Reshaping a nanobody against a CUB domain-containing protein

The target was a CUB domain-containing protein from Panpulmonata, and the sequence used may represent only one domain of it. The site lay across short strands and their neighboring loops, which offered a mix of charged side chains, hydrophobic surface and exposed backbone.

Target sequence: MSCTDLWPIALSVFIIVSSPVFCKGKTNGRVIQTLEDEIGAENFTYYKLHRSGALRLELKSLLGDVDIYVSTEVQHPDYSNYDLKSETCGLDVIQIPSTMSRPVYIALFGHPNYLLSKYRLSTLEVEEPALDDYEILVDKYE

Starting nanobody: EVQLVESGGGLVQAGGSLRLSCVASGITISGDTFAWYRQPPGNERDWVATIARRRTWYADSVKGRFTVSRDNAKNTLYLQMNSLEPEDTATYYCWDQSRNIWGQGTLVTVSS

The predicted pose of the binder on its target:
């Protein structure tokens, strides 16, 4: 069963959110938050994730290259201080285990070879703890 | 070419133990994050355990019974499964998080 769902047009967010027709039972999970931003070479941007349950972070580099580091012990993770990381080109995937403590600290790092990078960070729910539970899951911080 | 190959599955009686292996080739596993998943017959793939550079995590259903580990010299990940229950019957897969690569799986059947 292919996952070609996701409507291309007008995001009538109100209706679309209430009737998600996704690929049934796939390993991809349900997207519950997506954000996009830019980051300069060798800069860090930090996010904090509070939602419990098994989650997957997908970081897509739309321009340039952005790496991701994750920790529950260090509020500003980096290439040396992390619990989980992904440094691939294009798409980075981090599975947040359901038993990993919260909050989870997330650092995005602009690759030195790109003066400017643009990224899309998506949070996906792998297990569905609540149908109507919507809140801002990832908060930018300093 | 990067490959992950699971082995060690088989038929075991309830209460028994098995150790699964996941041998990686084409990459070095040291420091990278890997996970074990399982797919019970007719069901979706469920997360079992994750091993990262300094930490491990387990699903509640297996905590205390399963242990994930790695041997960097052999480039191999292990899943030690103790006190097996019929509900543990599934095909077990290892997953390379960094490269989003899956092995082909090894079947574990736990009989009553």
């Amino acid at each position: 069963m292919s996952c070609t769902d996701l409507w291309p047009i007008a995001l009538s967010v109100f209706i679309i959110v209430s009737s998600p027709v996704f690929c049934k039972g796939k390993t991809n999970g349900r997207v519950i938050q997506t954000l996009e931003d830019e980051i300069g070479a060798e800069n860090f941007t930090y996010y904090k994730l509070h939602r419990s349950g098994a989650l997957r972070l997908e970081l897509k580099s739309l321009l340039g290259d952005v790496d991701i580091y994750v920790s529950t012990e260090v509020q500003h993770p980096d290439y040396s201080n992390y619990d989980l990381k992904s440094e691939t080109c294009g798409l980075d995937v981090i599975q947040i285990p359901s038993t990993m403590s919260r909050p989870v600290y997330i650092a995005l790092f602009g690759h030195p070879n790109y003066l400017l990078s643009k990224y899309r960070l998506s949070t996906l729910e792998v297990e569905e703890p609540a149908l109507d539970d919507y809140e801002i899951l990832v908060d930018k911080y300093e | 070419e990067v490959q992950l190959v699971e082995s060690g599955g088989g038929l075991v009686q309830a209460g028994g133990s098995l150790r699964l292996s996941c041998v990686a080739s084409g990459i070095t596993i040291s420091g990278d994050t890997f996970a074990w998943y399982r797919q019970p017959p007719g069901n979706e793939r469920d997360w079992v355990a994750t091993i990262a550079r300094r930490r491990t995590w387990y699903a509640d259903s297996v905590k205390g019974r399963f242990t994930v580990s790695r041997d960097n010299a052999k480039n191999t990940l292990y899943l030690q499964m103790n006190s097996l229950e019929p509900e543990d019957t599934a095909t077990y897969y290892c997953w390379d998080q960094s490269r989003n690569i899956w092995g082909q799986g090894t079947l574990v059947t736990v009989s009553s």

At the start, the binder's CDR2 loop formed salt bridges from R55 to target E73 and D83, and laid W57 against target D83, L84, P97 and M100. In CDR3, W95 and Q97 met the target strand running from V93 to Q95. Each round applied replacements chosen by a script to the running best. Every structure and outcome here was computed rather than measured, so the effects on binding are best read as informed guesses.

Round 1 combined T33S in CDR1 with R53K in CDR2 and was predicted to be beneficial. T33 had rested against target L84, whereas the smaller serine hydrogen-bonded to the backbone of target D83. R53 had touched target Y82 and bonded to the S80 backbone, but lysine found no lasting partner. The binder shifted, adding hydrogen bonds from G31 to target Y82 and from S98 to target K85 and S86, while R55 and W57 lost some packing. Neither replacement could be credited alone, and both were carried forward.

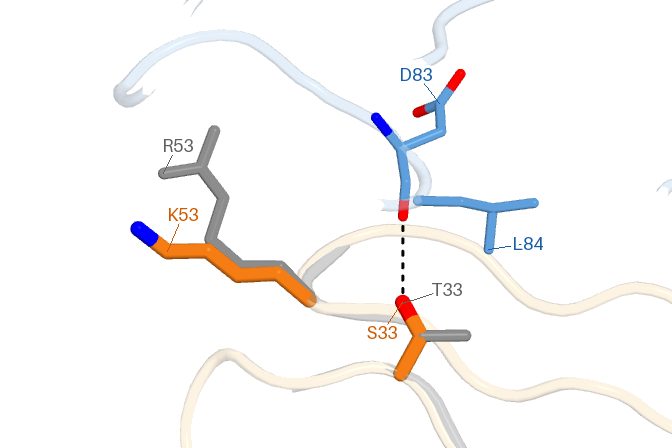
T33S and R53K near target D83 and L84, with the old binder laid onto the new pose, old side chains in gray, new ones in orange and target residues in blue. Dashes in these pictures mark polar contacts in a single prediction; a bond that most other predictions lack is treated as absent in the text.

In round 2, T50M in CDR2 was predicted to be strongly deleterious. Threonine had only grazed target L84 and P97, and methionine packed against both. Such hydrophobic contact usually looks attractive, so the contacts did not explain the result. T50 stayed.

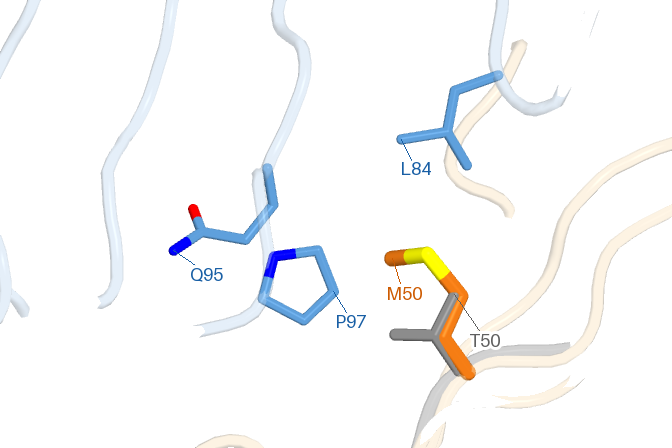
T50M beside target L84, Q95 and P97.

Round 3 tried R55Y in CDR2, which was predicted to be beneficial. Arginine's salt bridges to target E73 and D83 and its hydrogen bond to T72 gave way to a tyrosine that bonded to E73 and lay against both acidic residues. In CDR3, Q97 gained packing with target L84 and S98 with target K85, although the hydrogen bonds G31 and S98 had acquired in round 1 disappeared. The added packing may have outweighed the lost polar contacts in this setting. Y55 joined the running best.

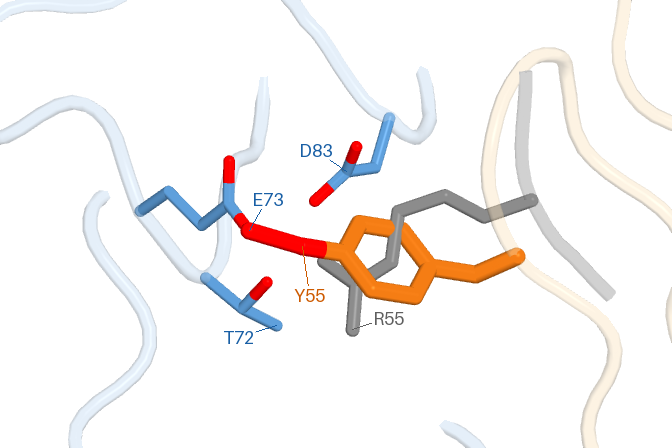
R55Y with target T72, E73 and D83.

The CDR3 pair Q97M and S98T came in round 4, and the prediction was strongly deleterious. Q97 had hydrogen-bonded to the backbone of target V93 and Q95 while touching L84 and I94. S98 had leaned on target K85 and shared a backbone hydrogen bond with E87. The variant could not be placed reliably on the target and was dropped. Methionine lacks glutamine's amide, a plausible cause that this pair did not isolate.

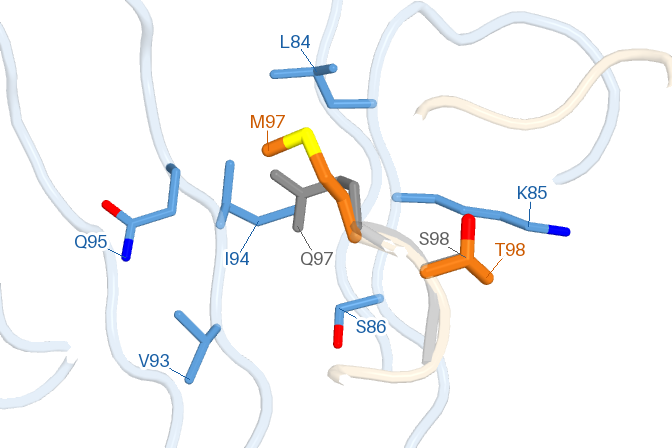
Q97M and S98T laid onto the earlier pose, near target L84 to S86 and V93 to Q95.

Round 5 paired Y55R with S98T and was predicted to be deleterious. Arginine recovered its bonds to target T72, E73 and D83. T98 still touched target K85, but its backbone bonded to S86 instead of E87. The binder also moved, and Q97 traded its hold on the target V93 and Q95 backbone for a bond to the K85 backbone. That slip may have been the cost, and the running best stood.

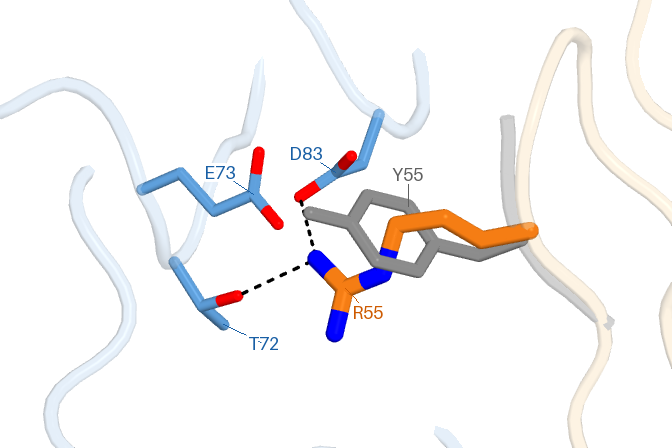
Y55R near target T72, E73 and D83, with the old binder laid onto the new pose.

For round 6, Y55R and Q97M together were predicted to be strongly deleterious. R55 again formed its salt bridges, but M97 kept only the contact with target I94, losing the backbone hydrogen bonds and the packing against L84. A hydrogen bond from framework E44 to target N28 also went. The restored charge pairing apparently could not cover these losses, and neither replacement was kept.

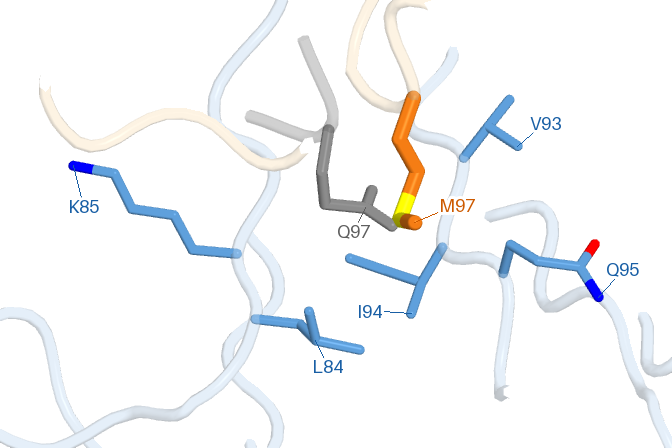
Q97M among target L84, K85, V93, I94 and Q95.

Round 7 made Q97E and N100I in CDR3, with a strongly deleterious predicted effect. N100 had only brushed target V93, while Q97 had bonded to that strand's backbone. No dependable binding arrangement emerged, and the pair was discarded. Glutamate has nearly the shape of glutamine, but its charged side chain cannot donate a hydrogen bond to a backbone carbonyl. That may have mattered, though the isoleucine could also have contributed.

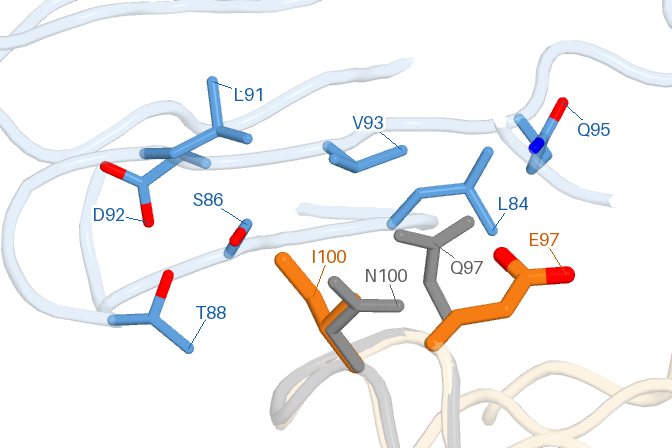
Q97E and N100I laid onto the earlier pose, with target residues including L84, V93 and Q95.

G31Y, in CDR1, was predicted to be neutral in round 8. Glycine had made only glancing contact with target Y82, and the much larger tyrosine did no more, suggesting a position with room to spare. The running best kept G31.

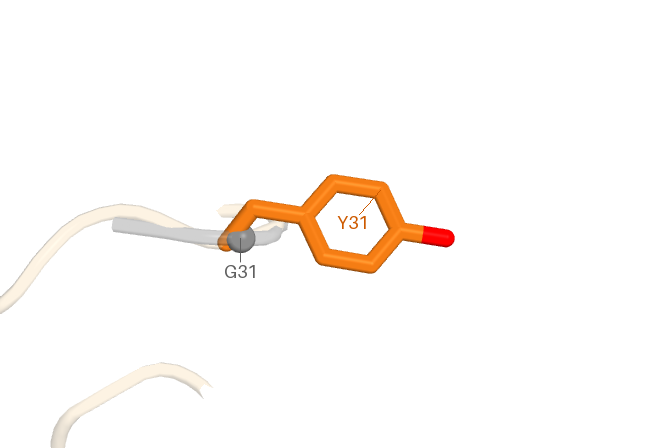
G31Y, with no target residue close enough to be drawn.

In round 9, S33T in CDR1 and R54D in CDR2 were predicted to be strongly deleterious. S33 had bonded to the target D83 backbone, and R54 had formed a salt bridge with target E73. The variant had no convincing placement and was set aside. An aspartate near E73 could have turned attraction into repulsion, but its effect was not separated from the threonine's.

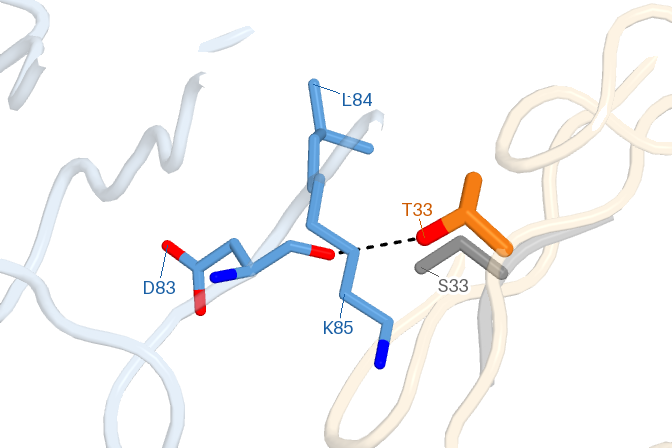
S33T beside target D83, L84 and K85.

Round 10 brought Y55G and Q97M, a combination predicted to be strongly deleterious. Without a side chain, G55 lost tyrosine's contacts with target E73 and D83. M97 nestled against target L84, I94 and Q95 but made none of glutamine's hydrogen bonds. Neither that packing nor a new bond from S98 to the target K85 backbone seemed to compensate, so the running best was unchanged.

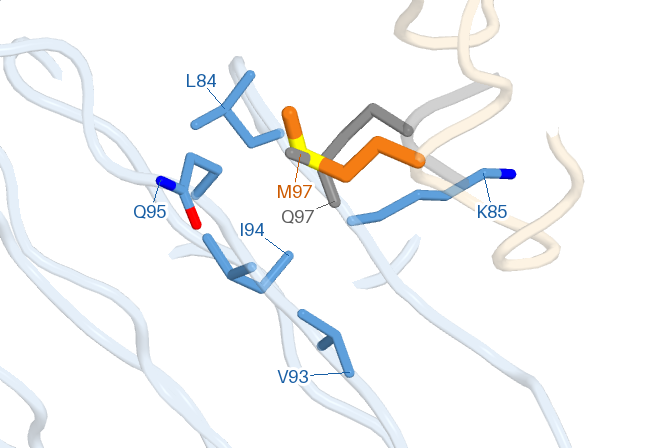
Q97M with target L84, K85 and V93 to Q95.

The CDR1 replacements D32E and S33R were predicted to be strongly deleterious in round 11. D32 had sat at the fringe of target Y82 and K85, and S33 had reached the target D83 backbone. The new complex was too uncertain to read contacts from, although arginine may have been too large for serine's place. Both were left behind.

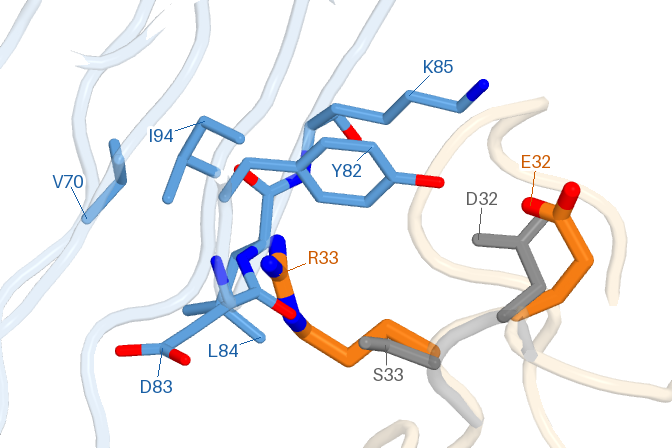
D32E and S33R laid onto the earlier pose, near target V70, Y82 to K85 and I94.

Round 12 introduced Y55F and S98F, and the predicted effect was strongly deleterious. Phenylalanine removed the hydroxyl with which Y55 could bond to target E73, and at binder position 98 it put a bulky ring where serine had fitted against target K85. Either might explain why the variant lacked a reliable pose, and neither was retained.

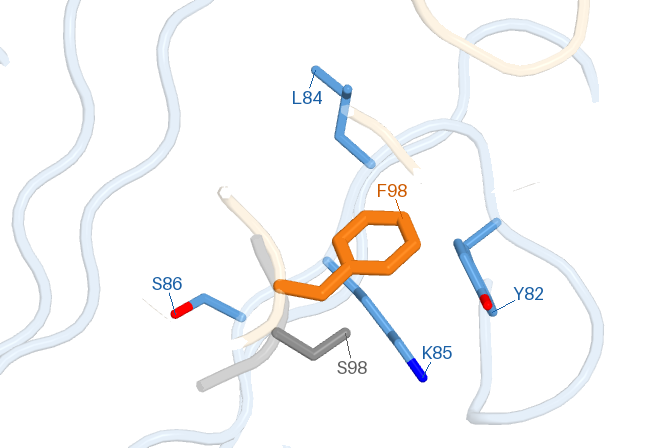
S98F near target Y82, L84, K85 and S86.

With S33H in CDR1 and W95D in CDR3, round 13 was predicted to be strongly deleterious. The binder adopted a different pose. H33 gave up serine's bond to target D83, instead touching L84 and P97 and bonding to the Q95 backbone. W95 had lain against target Q95, whereas aspartate hardly reached S86 and T88. Losing the broad aromatic surface may have helped dislodge CDR3. The pair was not kept.

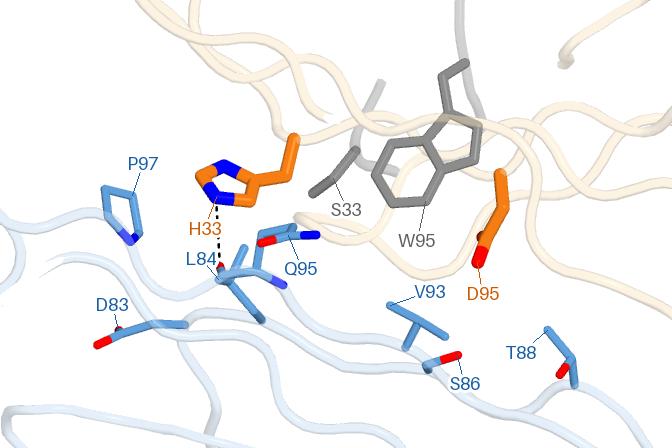
S33H and W95D with target residues including D83, L84, S86, T88, Q95 and P97.

Round 14 combined G31Y with S98D and was predicted to be beneficial. Y31 again only skimmed target Y82. D98 stayed against target K85 but lost the backbone bond to E87. Elsewhere, N100 settled onto target V93, while S33 lost its bond to target D83 and Q97 its contact with target L84. Since G31Y alone had been neutral, S98D was the likelier contributor, perhaps because a negative charge suited the nearby lysine, although no salt bridge appeared. Both entered the running best.

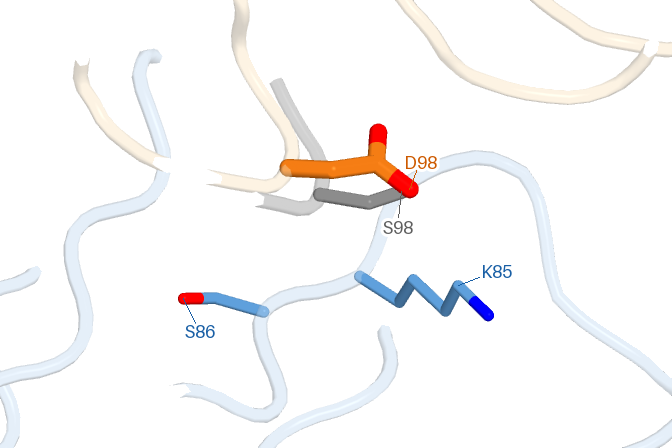
S98D beside target K85 and S86.

Q97M alone, in round 15, was predicted to be strongly deleterious. Glutamine had bonded to the backbone of target V93 and Q95 and touched I94, and with methionine the binder could no longer be placed with confidence. This isolated the replacement shared by rounds 4, 6 and 10, supporting the inference that the amide anchored CDR3 to the strand. Q97 remained.

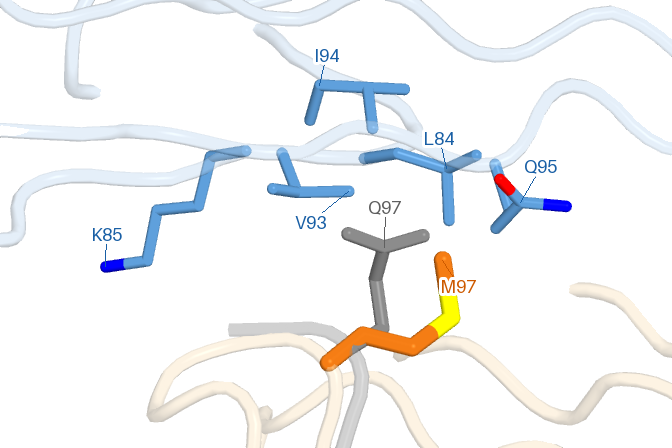
Q97M laid onto the earlier pose, near target L84, K85 and V93 to Q95.

Round 16 tested Y55R by itself, and it was predicted to be beneficial. In place of tyrosine's hydrogen bond and packing, arginine formed salt bridges with target E73 and D83, lay along D83 and bonded to T72. A positive charge suits that acidic patch, yet round 3 had favored the opposite replacement. The binder had since acquired Y31 and D98, so the preference apparently depended on the surrounding sequence, in a way the contacts did not explain. R55 was carried forward.

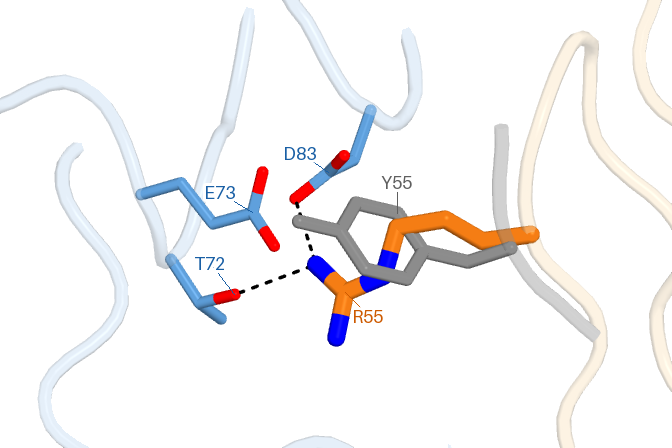
Y55R with target T72, E73 and D83.

In round 17, A52P in CDR2 was predicted to be strongly deleterious. Alanine had scarcely met target D83 and L84, yet the proline variant had no trustworthy pose. Proline restricts the backbone and removes its amide hydrogen, so it may have distorted the loop carrying R55 and W57. A52 was kept.

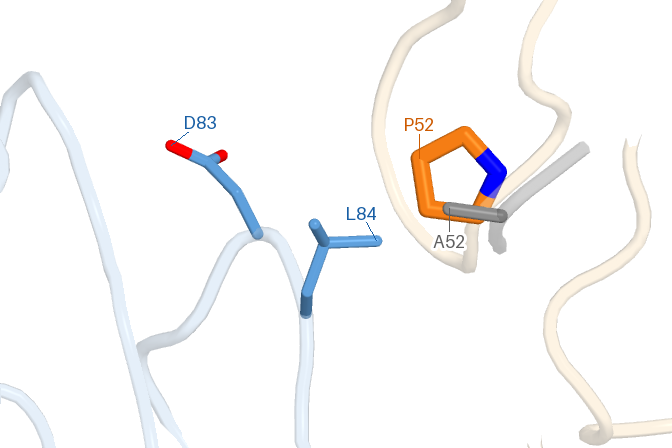
A52P near target D83 and L84.

The overall best was the design from round 16, which differed from the start by G31Y, T33S, R53K and S98D. It was predicted to be a large improvement on the starting nanobody, and its interface was modelled with confidence.

Final nanobody: EVQLVESGGGLVQAGGSLRLSCVASGITISYDSFAWYRQPPGNERDWVATIAKRRTWYADSVKGRFTVSRDNAKNTLYLQMNSLEPEDTATYYCWDQDRNIWGQGTLVTVSS

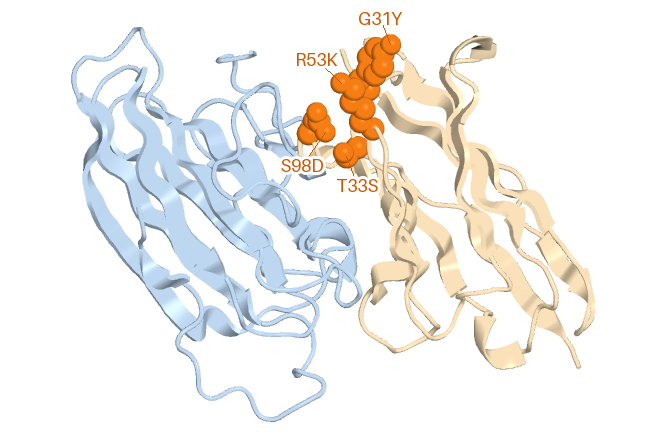
The whole final complex, with the target in pale blue, the binder in pale orange and the side chains that differ from the start as orange spheres.

Against this target, the predictions most clearly favored glutamine at binder position 97, where an amide could hydrogen-bond to the backbone of target V93 and Q95. At position 55 they favored a large side chain able to donate a hydrogen bond at the acidic patch of target E73 and D83: arginine in the final sequence, tyrosine in an earlier one. Aspartate at 98 appeared to suit target K85, and serine at 33 was part of an improvement, though neither was tested alone. Position 31 tolerated both glycine and tyrosine.

Aromatic residues carried much of the remaining modelled interface, with W95 on target V93 and Q95, W57 on target D83, P97 and M100, and framework Y37, W47 and W102 on target Q95, P97 and K24 respectively. Of these, only W95 was ever varied. The predictions argued directly against methionine at 50 or 97 and proline at 52. From paired replacements, they also cautioned against acidic residues at 54, 95 or 97, bulky ones at 33 or 98, and glycine or phenylalanine at 55. Overall, they favored preserving the polar anchors to the target's strand and acidic patch over simply adding hydrophobic contact.